The target was the META domain protein from Trueperella.

Target sequence: MRRGRRLGFIIGAALLMAGCSTQGGASAVGTWTDAENEAVYLELADDGTLSGSDGCNDMGGHWSAAADKIQFTEVFATLKYCEGVDTWLADVSSATVDGDEMSVYNDAGEAIGTLHR

Starting binder sequence: SEEEKEMILKFLKHAIGLIKFFMENGSDEEKLDKYLWDMADGFKERKKKLNDPEIKEKFDELVEQIEKYLNDEISIEELLEFVEKQKEEVKAL

All structures and changes in binding were predicted by computation, and none was measured.

Following K20R+D38E, predicted binding to the target was enhanced. Both substitutions kept their charge and their partner: binder Arg20 in helix 1 lay against target Glu74, and Glu38 in helix 2 against target Lys80. Binder Tyr35 also gained a hydrogen bond to target Asp58. The contributions of the two substitutions could not be separated, and both were carried forward in the new parent.

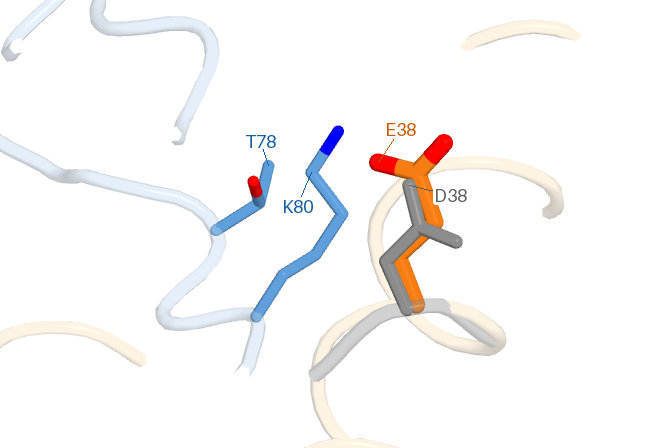
D38E beside target Thr78 and Lys80, with the old side chain in gray, the new one in orange and target residues in blue. Only one of the repeated predictions is pictured each time, with dashes for its possible hydrogen bonds; the text counts only contacts that most of the models share.

With D33R, the parent was matched as a predicted binder. Neither Asp nor Arg at this helix 2 position made a persistent target contact, which probably explains why reversing the charge mattered so little. The parent was retained.

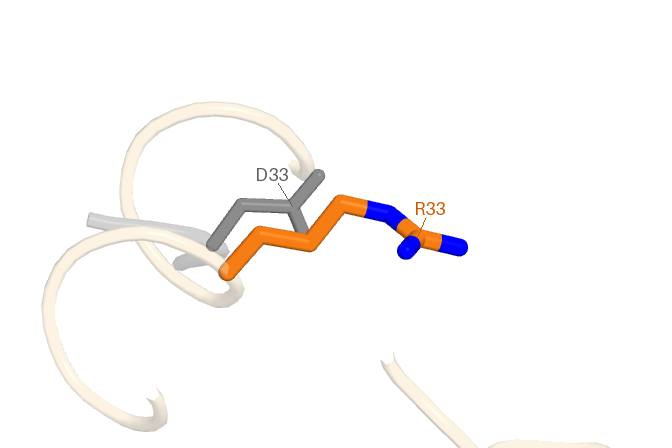
D33R, with no target residue near enough to be drawn.

For predicted binding, R46Q was strongly detrimental. Binder Arg46 in helix 2 had hydrogen-bonded to the backbone of target Leu79 and Lys80 and rested against Tyr81, whereas Gln46 held no steady contact. Binder Glu45 and Lys49 also lost Tyr81, although Lys10 gained a contact with Leu79. The reach and multiple hydrogen-bond donors of Arg appeared to secure this end of the target loop, and Arg46 was kept.

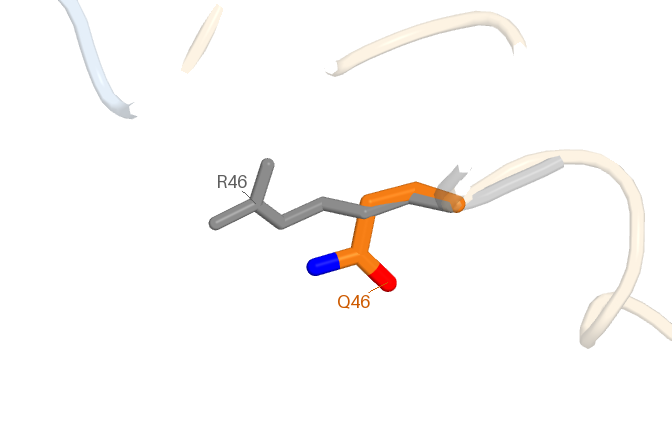
R46Q, with the old binder overlaid on the new pose and no target residue within drawing range.

The computed verdict on K10R+Y35L was strongly unfavorable. Binder Arg10 preserved the salt bridge from helix 1 to target Asp91 and added packing against it. Leu35 in helix 2 still touched target Phe76 and Thr78 but, lacking the ring and hydroxyl of Tyr, lost both the packing and the hydrogen bond with Asp58. Binder Glu45 also lost target Tyr81. These losses made Y35L the likelier cause, but it was not tested alone, and neither substitution was kept.

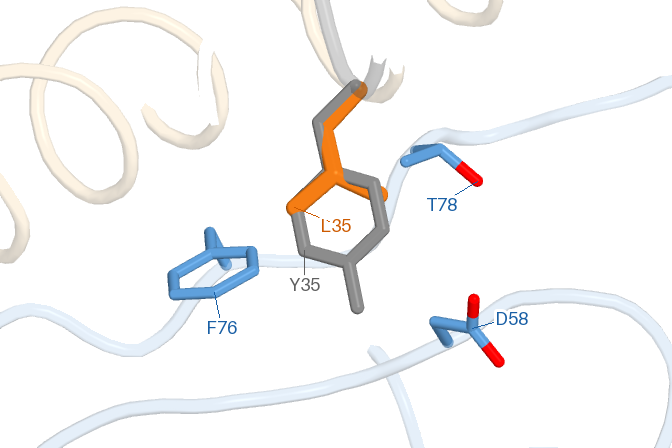
Y35L with target Asp58, Phe76 and Thr78, the old binder overlaid on the new pose.

After H14Y, modelled binding was greatly reduced. Binder His14 in helix 1 had packed against target Phe76, Ala77, Leu79 and Ala90 and hydrogen-bonded to the backbone of both alanines. Tyr14 kept much of the packing and the bond to Ala90, but lost the bond to Ala77. The pose shifted, with binder Met39 and Phe43 meeting target Leu79 and Glu45 leaving Tyr81. The larger ring apparently could not reproduce the fit of His, which was retained.

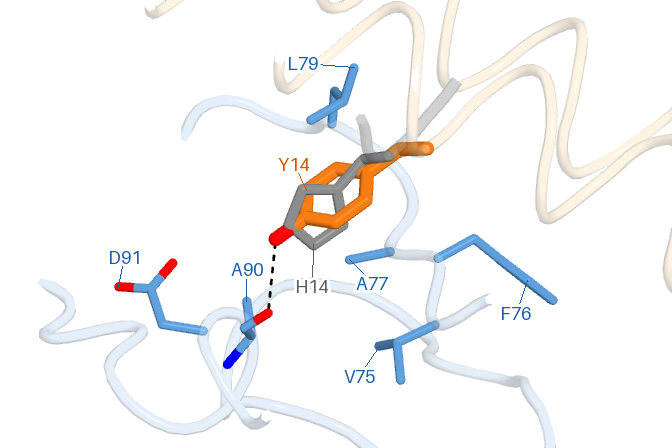
H14Y among target Phe76, Ala77, Leu79 and Ala90.

Against H14N, the parent was predicted to be much the better binder and was kept. Asn14 preserved the hydrogen bond to target Ala77 and the contact with Leu79, but no longer packed against Phe76, Ala77 or Ala90. The pose again moved, breaking binder contacts with target Asp107, Thr78 and Tyr81. The hydrogen bond therefore seemed insufficient without the packing of the His ring.

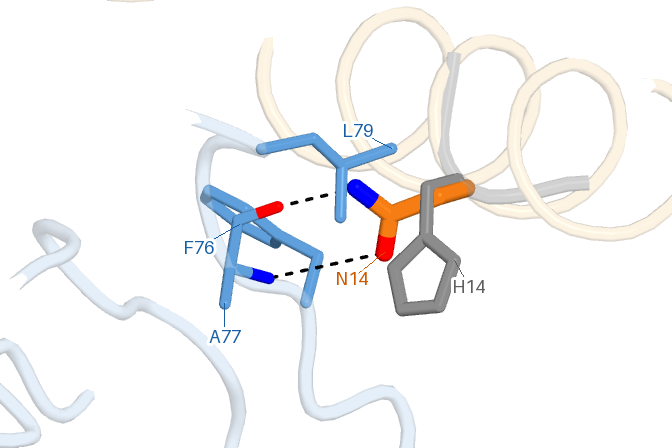
H14N with target Phe76, Ala77 and Leu79, the old binder overlaid on the new pose.

For modelled binding, G17S was beneficial. Binder Gly17 in helix 1 had only grazed target Glu74, Val75 and Phe76, whereas Ser17 packed against Glu74 and Phe76 and hydrogen-bonded to the Val75 backbone. Binder Arg20 gained a salt bridge to Glu74, while His14 lost its bond to Ala90. A small polar side chain probably filled space that Gly had left empty. This design became the parent.

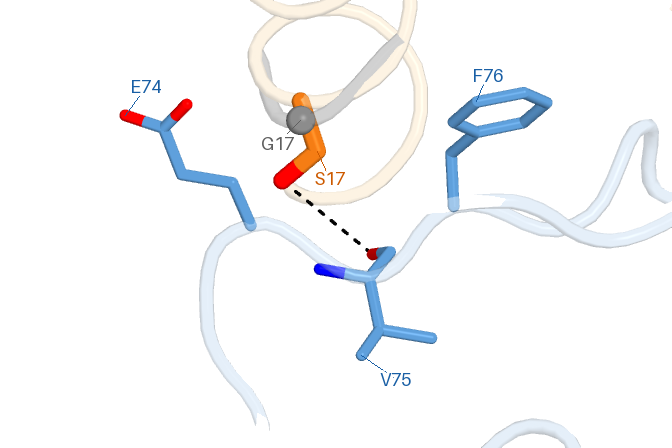
G17S beside target Glu74, Val75 and Phe76.

The predicted effect of F22Y was neutral. Both rings lay against target Phe76 from binder helix 1, and the added hydroxyl found no target partner. Phe22 was retained.

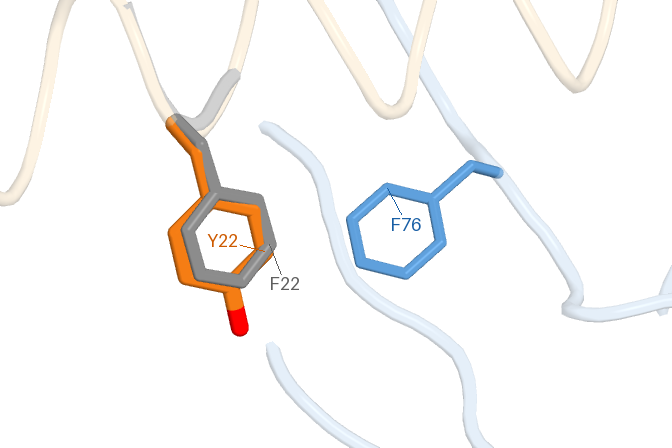
F22Y beside target Phe76.

Following E38D, predicted binding was essentially unaltered. Like Glu, binder Asp38 touched target Lys80 while sitting near the like charge of Asp58. Binder Tyr35 lost its hydrogen bond to Asp58, which suggested that neither this bond nor the length of the acid was decisive in this parent. Glu38 stayed in place.

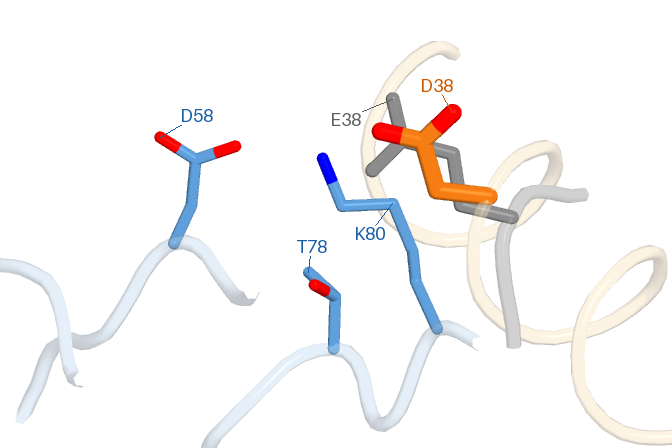
E38D with target Asp58, Thr78 and Lys80.

With H14P, the parent remained by far the better predicted binder. Pro14 only brushed target Val75, Phe76 and Ala77 and made no hydrogen bond to Ala77. The salt bridge from binder Arg20 to target Glu74 and the contact of Met39 with Thr78 also disappeared, although Met39 and Phe43 reached Leu79. Pro has no hydrogen-bond donor and may also have strained helix 1. It was not adopted.

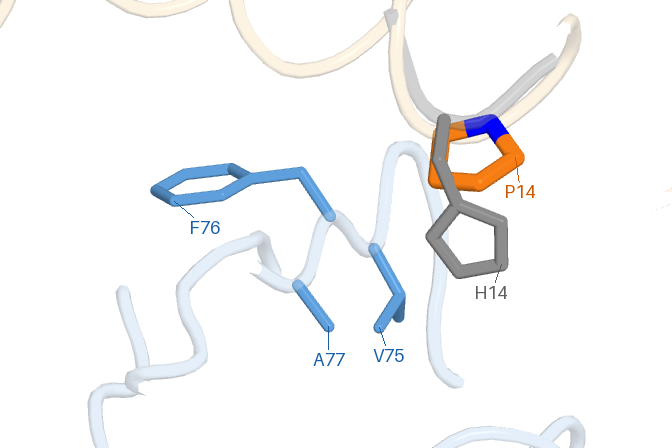
H14P with target Val75, Phe76 and Ala77, the old binder overlaid on the new pose.

H14V was strongly detrimental to computed binding and was discarded. Short and nonpolar, Val14 packed only against target Leu79 and could not hydrogen-bond to Ala77. Binder Lys10 lost its salt bridge to target Asp91, and Ser17 its packing on Glu74 and Phe76. Renewed contacts of binder Met39 and Phe43 with Leu79 evidently did not compensate.

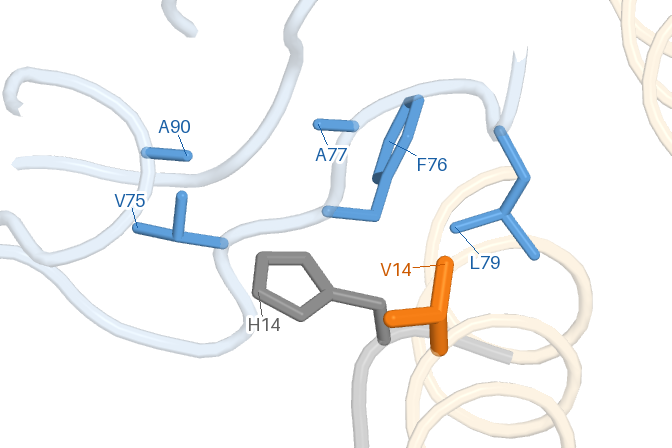
H14V among target Phe76, Ala77, Leu79 and Ala90.

The modelled verdict on Q86M was favorable, and this design became the parent. Neither Gln nor Met at this position in binder helix 4 made a lasting target contact, though binder Met39 gained one with target Leu79. An indirect effect through the binder's own packing was possible, but the contacts did not establish a cause.

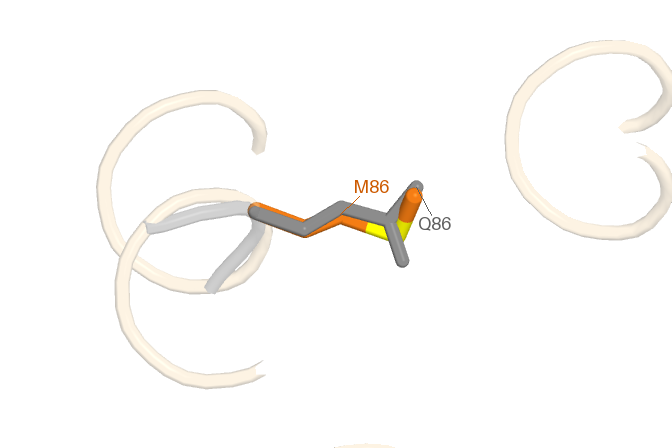
Q86M, with the old binder overlaid on the new pose and no target residue close enough to appear.

Following H14M+M39F, predicted binding was reduced. Binder Met14 packed against target Phe76, Ala77 and Ala90, but lost Leu79 and the hydrogen bond to Ala77. Phe39 in helix 2 added Ala77 to the contacts Met39 had made with Thr78 and Leu79. Elsewhere, binder Glu24 replaced Asn25 in bonding to target His62, and Glu38 bonded to Thr78. The decline was consistent with the other replacements of His14, but could not be assigned to either substitution alone. Neither was kept.

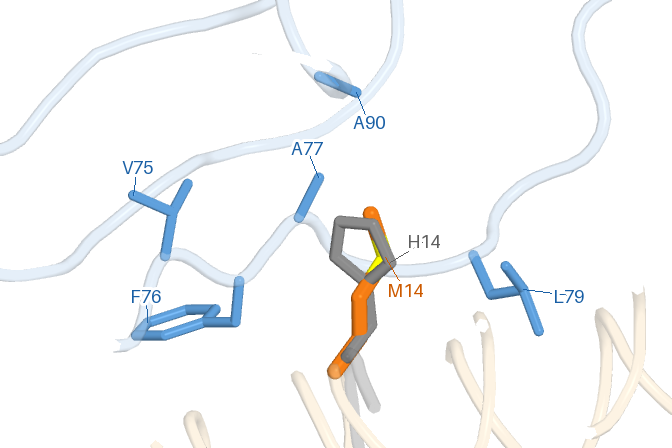
H14M among target Phe76, Ala77, Leu79 and Ala90.

The design carrying N25Q+E29Y matched the parent in predicted binding and did not replace it. Asn25, in a binder loop, had hydrogen-bonded to target His62, whereas Gln25 only skimmed Thr49. Position 29 in helix 2 had no stable target contact as either Glu or Tyr. The His62 bond thus seemed dispensable, unless the two substitutions offset each other.

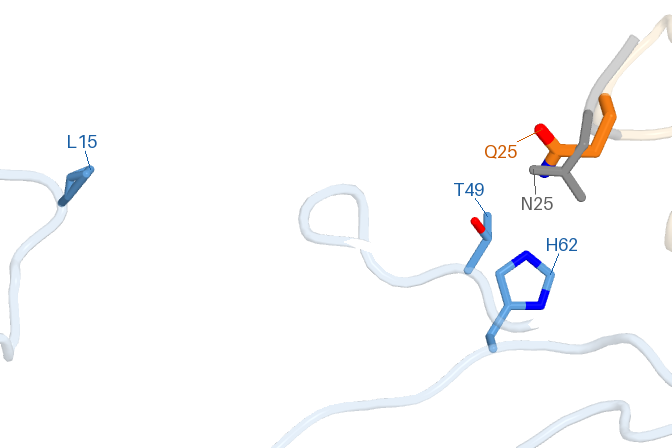
N25Q with target Thr49 and His62.

For expected binding, R20K+F21W was detrimental. Binder Lys20 kept the positive charge but scarcely reached target Glu74, losing the salt bridge. Trp21 in helix 1 retained the contacts of Phe with target Gly61, His62 and Phe76 and added Thr49, while binder Asn25 lost His62 and Met39 lost Leu79. The missing salt bridge, the bulkier ring or both could have been responsible. The parent was retained.

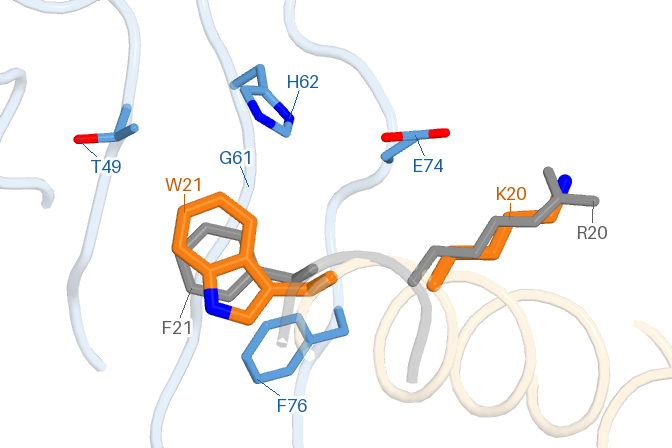
R20K+F21W with target Thr49, Gly61, His62, Glu74 and Phe76.

The computed verdict on L18I was strongly unfavorable, and Leu18 was kept. Both isomers packed against target Phe76 from binder helix 1, so the contacts did not explain the loss. Branching nearer the backbone may have made Ile a poorer fit to the helix or to the Phe76 ring.

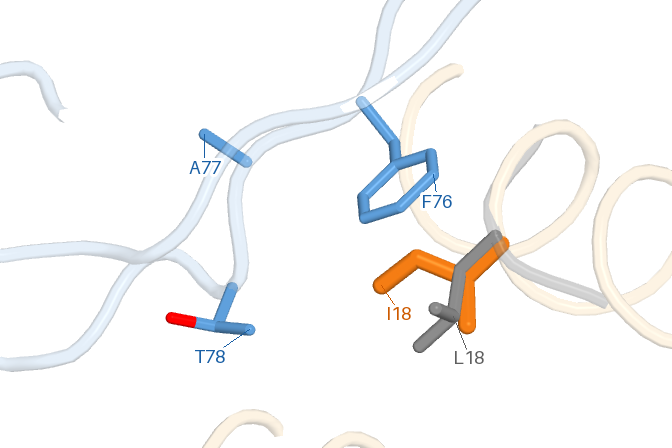
L18I with target Phe76, Ala77 and Thr78.

The best design carried G17S+K20R+D38E+Q86M. It was predicted to bind far better than the starting design, through a confidently modelled interface.

Final binder sequence: SEEEKEMILKFLKHAISLIRFFMENGSDEEKLDKYLWEMADGFKERKKKLNDPEIKEKFDELVEQIEKYLNDEISIEELLEFVEKMKEEVKAL

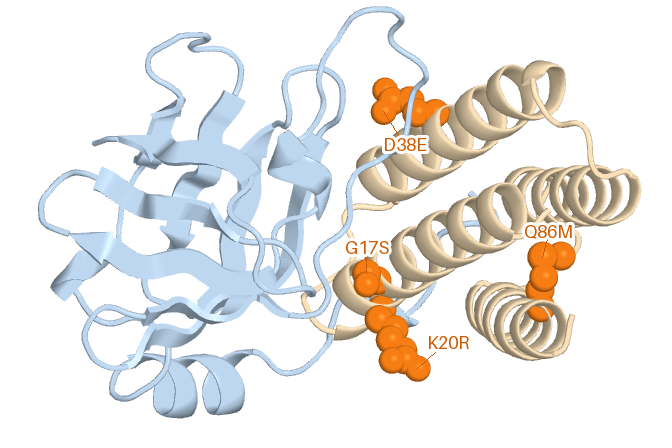
The final complex, with the target in pale blue, the binder in pale orange and side chains that differ from the start as orange spheres.

Overall, the predictions favored a binder whose first two helices gripped the target loop from Glu74 to Tyr81, combining close packing with hydrogen bonds to its backbone. Binder position 14 called for His, the only residue tried that both bonded to target Ala77 and packed against Phe76, Ala77 and Leu79. Position 46 favored the long, donor-rich Arg at the backbone of target Leu79 and Lys80. Around target Phe76, small polar Ser was preferred to Gly at binder position 17, and Leu to Ile at 18.

Binder Tyr35 against target Asp58, Phe21 against Gly61 and His62, and Arg20 opposite Glu74 were also favored, although only on the evidence of paired substitutions. Binder Lys10 paired with target Asp91, either acid served at position 38 beside target Lys80, and either Phe or Tyr served at 22. Met86 improved predicted binding without a steady target contact. The predictions argued most strongly against replacing His14, shortening Arg46 to Gln, exchanging Leu18 for Ile, or introducing K10R+Y35L.